# Designing a binder against a thioredoxin-like fold protein

Target, a thioredoxin-like fold domain-containing protein from Comamonadaceae (possibly one domain of it): MARHAGLAMDGRRRRTLIVSLAAGGFGAASVRAAALPAPGSLASALALALRNGQPLLVLASTDGCAWCKLVRDNYLEPLRREQGLQAVQLDLGSRAGLVDFAGAASTHEELLRRWRVQVAPTLLFFGRDGREVAARLVGMAPDFYGAYLDQRLAAARRSLA

Starting design, an 82-residue minibinder: EKERHYLRIVFEVKGKEYSMMFVFLDFDDEEAKEFAEEFLEQIREMLEANGIDEKTIEEVLEEIDEKMEEFFEEYRRERRRR

The predicted pose of the binder on its target:
């Protein structure tokens, strides 16, 4: 890993580094998240969530994404198990079929493009009428993700009240 | 069979390090611009929640924006070689 930009003049208080690692898929199959279901119907998943007074969470993920696994395992799966939260997964670039919030046939890729979801992990919060009811979480911030998720869930739940 | 690109943005403000990571498959120019705008707004919210003053936030966001532009420019250059 290389750190270049932002080191020179203000390294003790502020610096910015952007590192890009171009990688082919590494052991992606072994990291596949079996913990979150792929939905057959977003309309059905949303109805179940709303029946319980909860938003529907949609995680945009991709194979070989360690950060996506961290979101699933450390945050979403405990919420599903402990609070009955409804969370499902769509995969970037996947042409797997599903039914959207309006009952129309679509694919993971088409829906994610329609929602302008460009990166994994991205966590979206849907409420009534399939509308986003809290700001999405883009990327993974390990030190702050839990607090961010708590704040978004609180906002989404207030919107449903 | 799209190639996965991993991006990690690390910055430090008032002695605290922030790290954010994500993966993407492909960006066109409009998609990269939309992502950058959304991501910078999320960083703003995060820094506000941590009590960082607005002037410092604007300076950090400007620097991050500049570095993301450099990254996407290099990314586009790499795609053109194919």
């Amino acid at each position: 890993m290389a750190r270049h930009a932002g080191l020179a003049m203000d390294g003790r208080r502020r610096r910015t580094l952007i590192v890009s690692l171009a990688a082919g898929g590494f052991g992606a199959a072994s990291v596949r998240a079996a913990a979150l279901p792929a939905p057959g119907s977003l309309a059905s998943a949303l109805a179940l969530a709303l029946r319980n007074g909860q938003p529907l969470l949609v995680l945009a993920s991709t194979d070989g994404c360690a950060w996506c696994k961290l979101v699933r395992d450390n945050y979403l799966e405990p919420l599903r198990r402990e609070q009955g939260l409804q969370a499902v997964q769509l995969d970037l670039g996947s042409r797997a079929g599903l039914v959207d919030f309006a009952g129309a046939a679509s694919t993971h890729e088409e829906l994610l493009r329609r929602w302008r979801v460009q990166v994994a992990p991205t966590l979206l919060f849907f409420g009534r009428d399939g509308r986003e009811v809290a700001a999405r979480l883009v990327g993974m911030a390990p030190d702050f993700y839990g607090a961010y998720l708590d704040q978004r869930l609180a906002a989404a739940r207030r919107s449903l009240a | 069979e799209k190639e996965r690109h991993y991006l990690r943005i690390v910055f430090e403000v008032k002695g605290k390090e922030y790290s954010m990571m994500f993966v993407f498959l492909d960006f066109d120019d409009e998609e990269a611009k939309e992502f950058a705008e959304e991501f910078l707004e999320q960083i703003r919210e995060m820094l506000e929640a941590n009590g960082i003053d607005e002037k410092t936030i604007e300076e950090v966001l400007e620097e991050i924006d500049e570095k993301m532009e450099e990254f996407f420019e290099e990314y586009r250059r790499e795609r053109r070689r194919r």

## The site

Every structure and every outcome described here was computed by a structure prediction model; no assay has tested any of it.

The binder has two strands followed by two long helices. The target offers a strand running from Thr16 to Ala23, the loops around Asp63 and Val119, and a stretch from Arg136 into the helix that carries Phe144 and Tyr148. Trp67 lies between Cys65 and Cys68, in the CxxC arrangement familiar from thioredoxin folds. The surface is thus greasy in the middle, with arginines (Arg14, Arg15, Arg116, Arg136, Arg152) around it.

In the starting model, the binder's strand 2 pairs with target residues Met140 and Ala120. Its Phe27 and Phe35 cover Val119, and acids on helix 1 face the target's arginines.

## Mutant 1: M21G

This swap sat in the middle of the binder's strand 2. The modelled interface improved, and the mutant became the parent sequence.

Met21 had rested against the target's Trp67 and Pro142. Gly21 gave up both contacts but kept its backbone pairing with Met140. The pose shifted, and the binder's Tyr6, Arg8 and Val23 all closed on Trp67. The likely reason is size: without a side chain at 21, neighbours could reach the tryptophan.

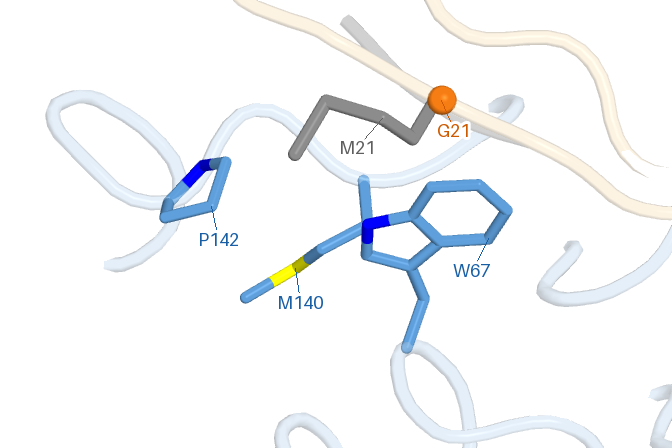
Close-up of M21G, with the old side chain in gray, the new one in orange and the target's Trp67, Met140 and Pro142 in blue. Here and below, any dashes link polar atoms that lie close in one sampled model; the text goes by what most predictions agree on, which may be fewer bonds.

## Mutant 2: Y6P

This swap fell on strand 1 of the binder. Predicted binding was essentially unchanged, and the parent sequence stayed as it was.

Tyr6 had touched the target's Gly24, Gly64 and Trp67, and its side chain hydrogen-bonded to the backbone of Gly64. Pro6 lost that bond but lay against Ala22, Phe26 and Trp67 in a shifted pose. Proline is nonpolar, so the new greasy contacts may have offset the lost hydrogen bond.

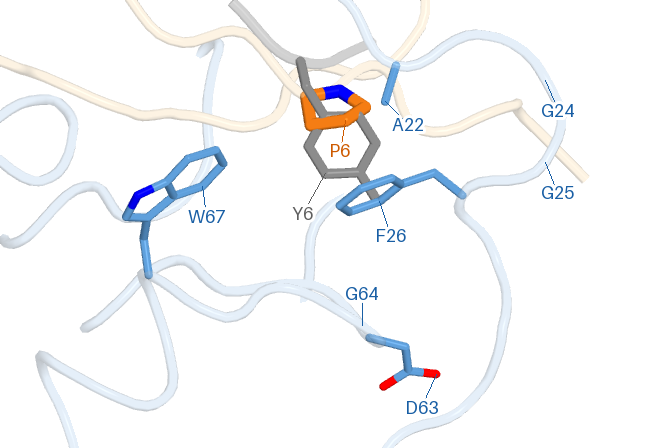
Close-up of Y6P, with the target's Ala22, Gly24, Gly25, Phe26, Asp63, Gly64 and Trp67.

## Mutant 3: E12M and F27Y

These swaps came together, one at the end of strand 1 and one in the loop before helix 1. The mutant was much less likely to bind, by the model, and was dropped.

Glu12 had formed a salt bridge with the target's Arg14, whereas Met12 only grazed Thr16. At 27, the ring's contact with Gln118 and Val119 thinned to a light touch. Methionine has no charge to offer an arginine, which probably hurt, but the pair cannot be separated.

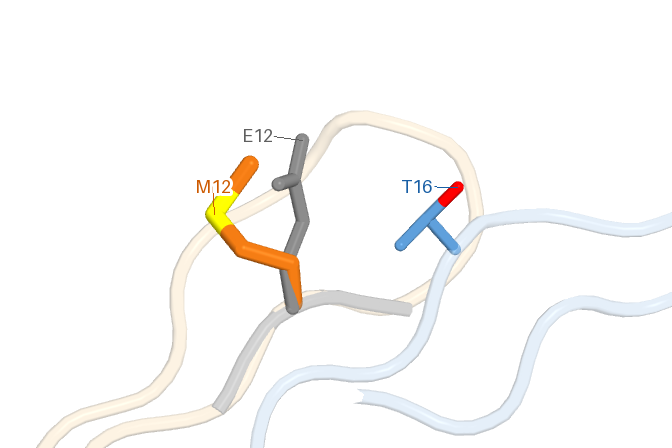
Close-up of E12M, with the old binder laid onto the new pose and the target's Thr16 shown.

## Mutant 4: M46I

This swap lay on helix 1, above the target's Phe144 and Tyr148. It made no real difference to predicted binding, and the parent sequence was retained.

Ile46 kept everything Met46 had: contact with both aromatic residues and a hydrogen bond from its own backbone to Tyr148. One mid-sized hydrophobic side chain had replaced another, which fits the flat result.

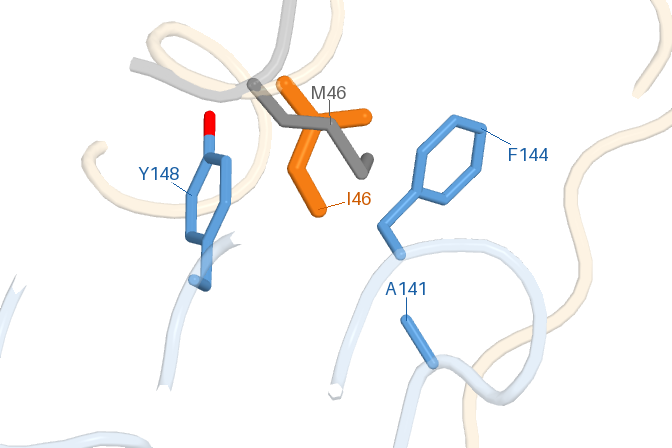
Close-up of M46I, with the target's Ala141, Phe144 and Tyr148.

## Mutant 5: R4K, E59D and E63Q

The first of these swaps was on strand 1, the other two on helix 2. Together they left the modelled interface about as good as before, and none was carried forward.

Lys4 preserved the hydrogen bonds Arg4 had made to the target's Thr62 and to the backbone of Asp63. Asp59 met Arg15 in a salt bridge where Glu59 had met Arg13, while Gln63 lost Glu63's contact with Arg15. The main polar roles at 4 and 59 survived, which may be why little changed.

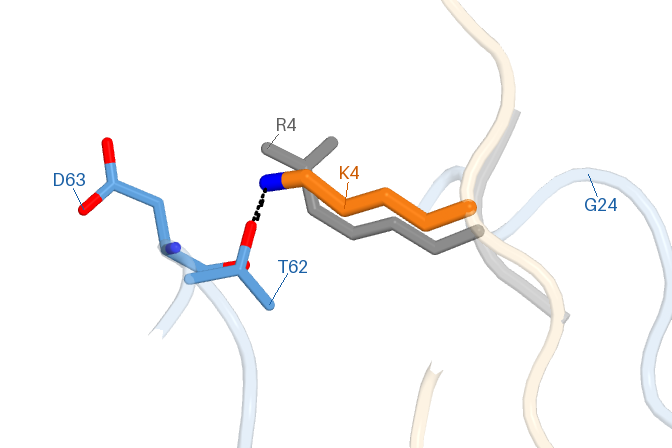
Close-up of R4K, with the target's Gly24, Thr62 and Asp63.

## Mutant 6: S19E and N50K

One swap was on strand 2, the other near the end of helix 1. The mutant was more likely to bind, by the model, and became the new parent sequence.

Ser19 had only skimmed the target's Met140, Ala141 and Pro142; Glu19 did much the same, adding a faint touch on Trp67. Lys50 settled against Phe144, which Asn50 had scarcely met. Elsewhere, the binder's Lys16 gained a salt bridge with Asp143, while Glu38 lost one with Arg136. Lysine's longer side chain plausibly helped it reach Phe144, though the two swaps were never tested apart.

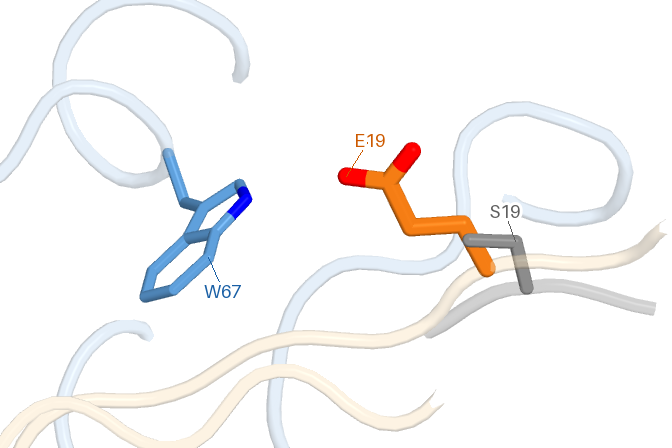
Close-up of S19E, with the target's Trp67.

## Mutant 7: V10I

This swap was on strand 1, beside the target's Leu17. Predicted binding held level, so the parent sequence remained.

Val10 had brushed Thr16, Leu17 and Val19. Ile10 showed a backbone-to-backbone hydrogen bond with Leu17, and Arg4 gained a similar one with Ala23. The change in side chain was small and stayed hydrophobic, consistent with a neutral outcome.

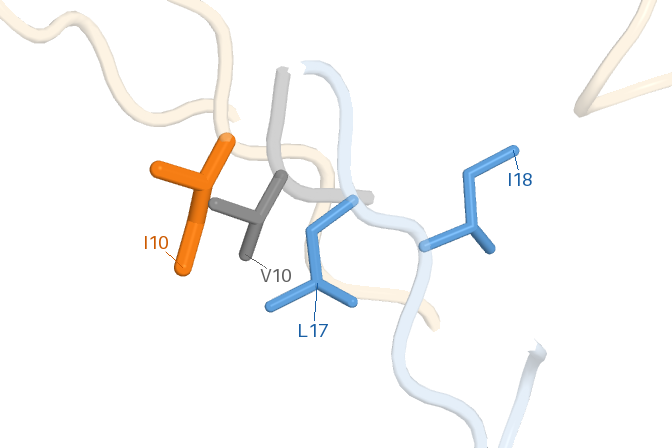
Close-up of V10I, with the target's Leu17 and Ile18.

## Mutant 8: E38R and F39W

These neighbouring swaps were on helix 1, facing the target's Val138. The model saw no meaningful change, and neither was kept.

Glu38 had only light contact with Arg136 and Val138; Arg38 hydrogen-bonded to Gln118 instead. Trp39 stayed against Val138, as Phe39 had, and its side chain added a hydrogen bond to that residue's backbone. The contacts do not explain why these apparent gains brought no benefit.

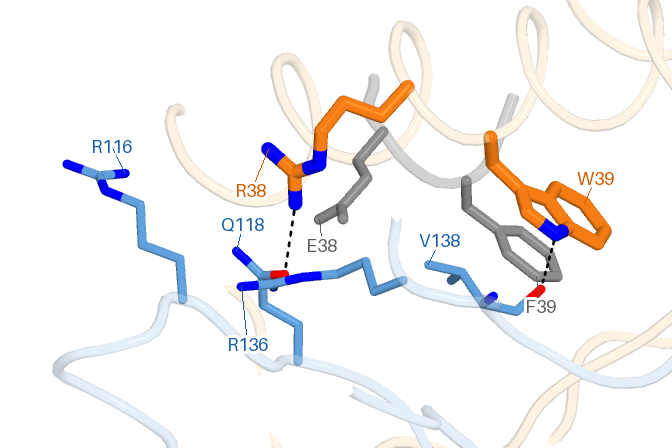
Close-up of E38R and F39W, with the target's Arg116, Gln118, Arg136 and Val138.

## Mutant 9: E12D and E45R

One swap was at the end of strand 1, the other on helix 1. The outcome was a draw with the parent sequence, which was not replaced.

Asp12 made a salt bridge with the target's Arg15, where Glu12 had only light contacts. Arg45 lost Glu45's salt bridge with Arg152, since like charges do not pair, but kept its backbone hydrogen bond to Tyr148. A gain at one site may have balanced a loss at the other.

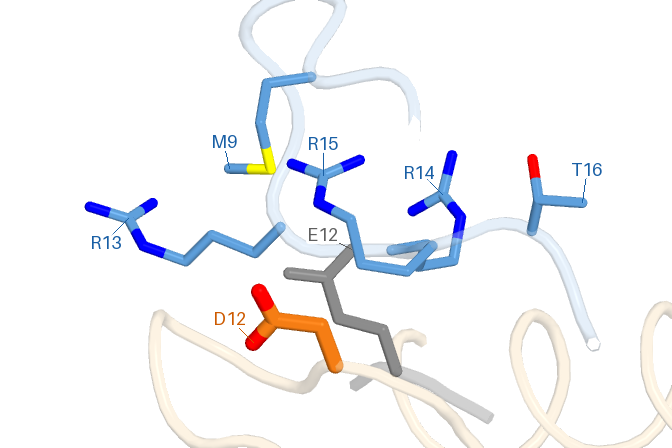
Close-up of E12D, with the target's Met9, Arg13, Arg14, Arg15 and Thr16.

## Mutant 10: R4I and F11Y

Both swaps were on strand 1. The modelled interface deteriorated, and the parent sequence stood.

Arg4 had hydrogen-bonded to the target's Thr62 and to the backbone of Asp63. Ile4 could do neither and made only slight contacts there, and the binder's Val23 also lost Thr62. Tyr11 touched Thr16 and Phe144 lightly. The lost polar contacts at 4 are the likelier cause, but F11Y may have contributed.

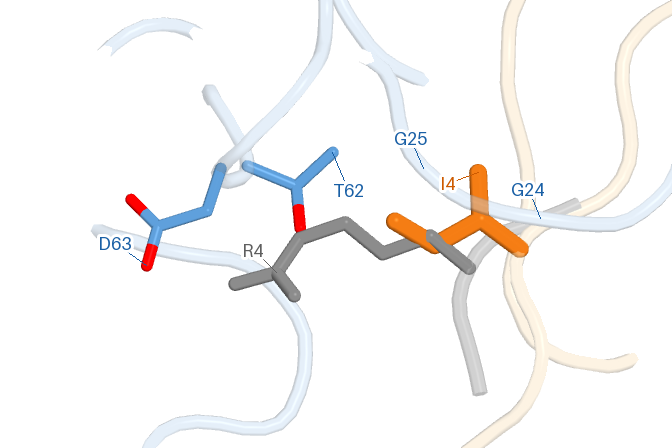
Close-up of R4I, with the target's Gly24, Gly25, Thr62 and Asp63.

## Mutant 11: F35L, Q42K and E59D

Two of these swaps were on helix 1 and the third on helix 2. The mutant was less likely to bind, by the model, and was set aside.

Phe35 had covered the target's Val119 and Val138; Leu35 touched Gln118 instead. Lys42 stayed near Val138 but lost the hydrogen bond Gln42's side chain had made to its backbone. Asp59 made only a faint contact with Arg14. Leucine's smaller, non-aromatic side chain may cover the valines less well, though the blame cannot be divided.

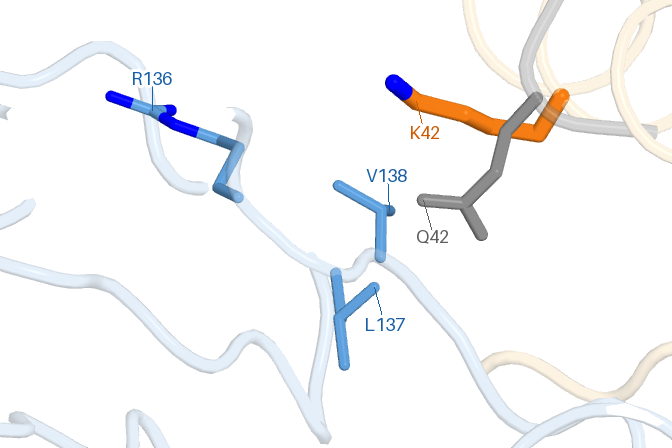
Close-up of Q42K, with the target's Arg136, Leu137 and Val138.

## Mutant 12: E38Q

This swap was on helix 1, near the target's Arg136. Predicted binding barely moved, and the parent sequence was kept.

Gln38 lay against Val138, which Glu38 had only grazed. Removing the negative charge cost nothing visible, probably because Glu38 had no firm salt bridge in the parent model.

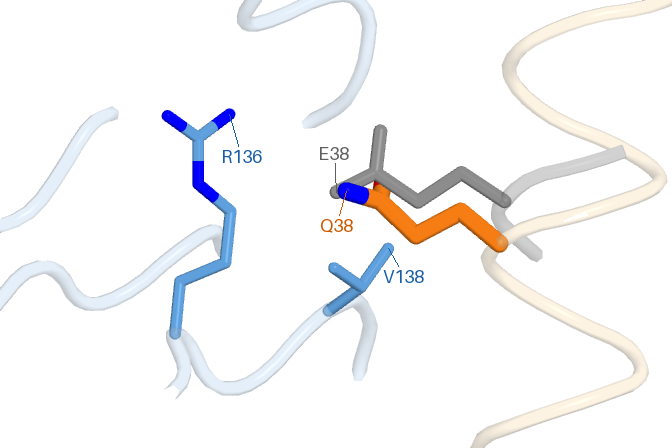
Close-up of E38Q, with the target's Arg136 and Val138.

## Mutant 13: E12G, G21L and E45D

These swaps were spread over strand 1, strand 2 and helix 1. The modelled interface deteriorated badly, and all three were discarded.

Leu21 lay on the target's Trp67, Met140 and Pro142, while the binder's Arg8 lost its hold on Trp67. Gly12 paired with Arg15 through its backbone but had no charge to offer, and Asp45 lost the salt bridge with Arg152. Bulk at 21 may again have crowded Trp67, but the other two swaps could share the blame.

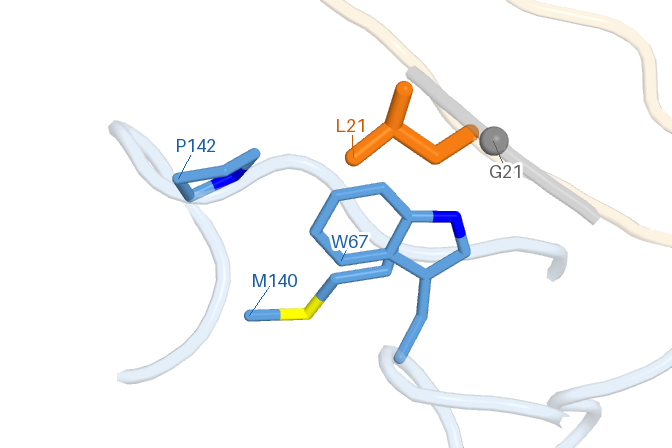
Close-up of G21L, with the target's Trp67, Met140 and Pro142.

## Mutant 14: V10F, G15D and V60D

The sites were strand 1, the turn between the strands, and helix 2. The mutant was less likely to bind, by the model, and the parent sequence held.

Phe10 gained contact with the target's Leu17, and neither 15 nor 60 met the target before or after. The binder's Lys16 did lose its salt bridge with Asp143, yet Glu38 gained one with Arg136. The contacts do not account clearly for the decline.

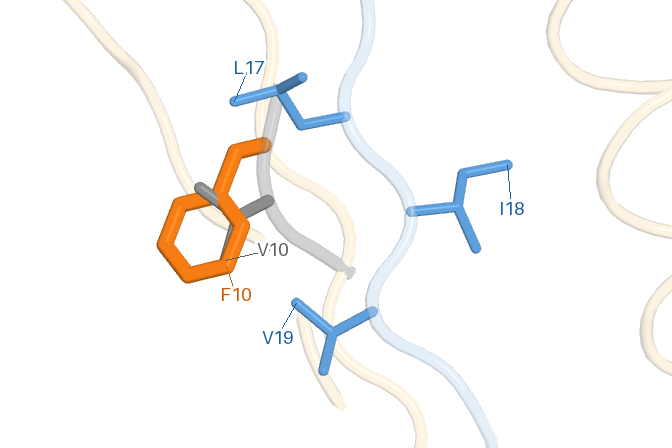
Close-up of V10F, with the target's Leu17, Ile18 and Val19.

## Mutant 15: M46G, A49N and K67D

Two swaps were on helix 1 and one on helix 2. The modelled interface improved, and the mutant became the parent sequence.

Gly46 kept only slight contact with the target's Phe144 and Tyr148 and lost Met46's backbone hydrogen bond to Tyr148. In exchange, Asn49 hydrogen-bonded to Gln151, and Asp67 to Thr16 while resting on Ile18. The new polar side chains probably repaid what was lost at 46, though no swap was tested alone.

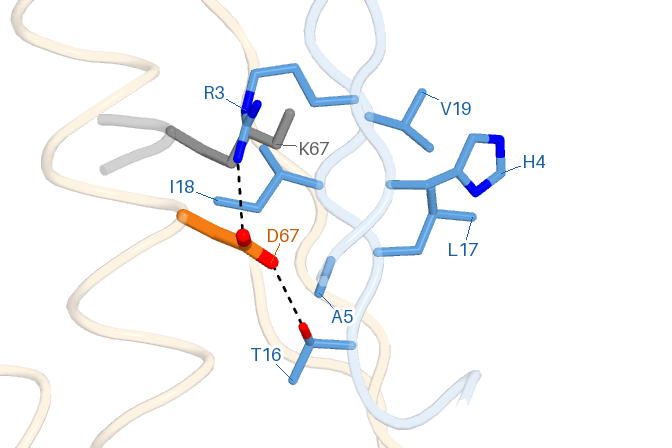
Close-up of K67D, with the target's Arg3, His4, Ala5, Thr16, Leu17, Ile18 and Val19.

## The final design

That last mutant is the best of the run, and by the model it is far more likely to bind than the starting design. It carries M21G, S19E, N50K, M46G, A49N and K67D.

Final design: EKERHYLRIVFEVKGKEYEMGFVFLDFDDEEAKEFAEEFLEQIREGLENKGIDEKTIEEVLEEIDEDMEEFFEEYRRERRRR

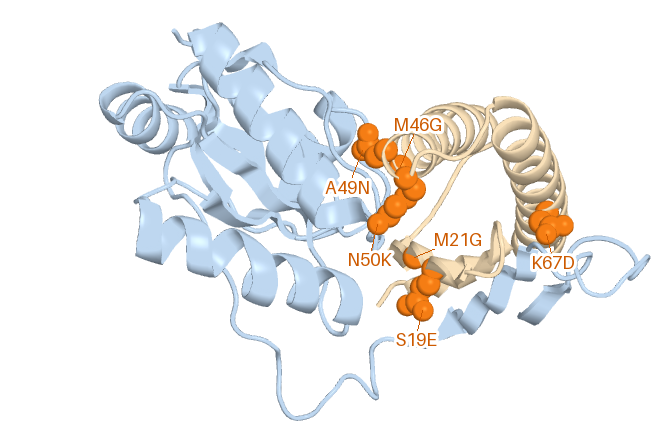
The whole final complex, with the target in pale blue, the binder in pale orange and the side chains that differ from the start as orange spheres.

## What this target wants from a binder

The predictions favor two binder strands laid along the target, with strand 1 pairing with the Arg15 to Ala23 stretch and strand 2 with Ala120 and Met140. Position 21 should be glycine: M21G helped on its own, and the combination containing G21L did badly. Open space there lets neighbours reach Trp67.

Position 4 wants a positively charged side chain that can hydrogen-bond at Thr62 and Asp63. Arginine and lysine both served, while isoleucine appeared in a losing pair. Position 12, beside Arg14 and Arg15, seems to want an acid; methionine and glycine there each came with a large loss, though never alone. Phenylalanine at 27 and 35, against Val119, looks worth keeping, with similar doubt.

Lysine at 50, near Phe144 and Asp143, and polar side chains at 49 and 67 came with gains, but only in combination. Position 46 needs no large hydrophobic group. Positions 6, 10 and 38 tolerated single swaps, so they are poor places to seek large gains.

What to avoid, then, is bulk over Trp67, greasy side chains where the target offers hydrogen bonds, and the loss of negative charge beside its arginines at position 12. A new contact alone is weak evidence: several mutants gained one without any predicted benefit.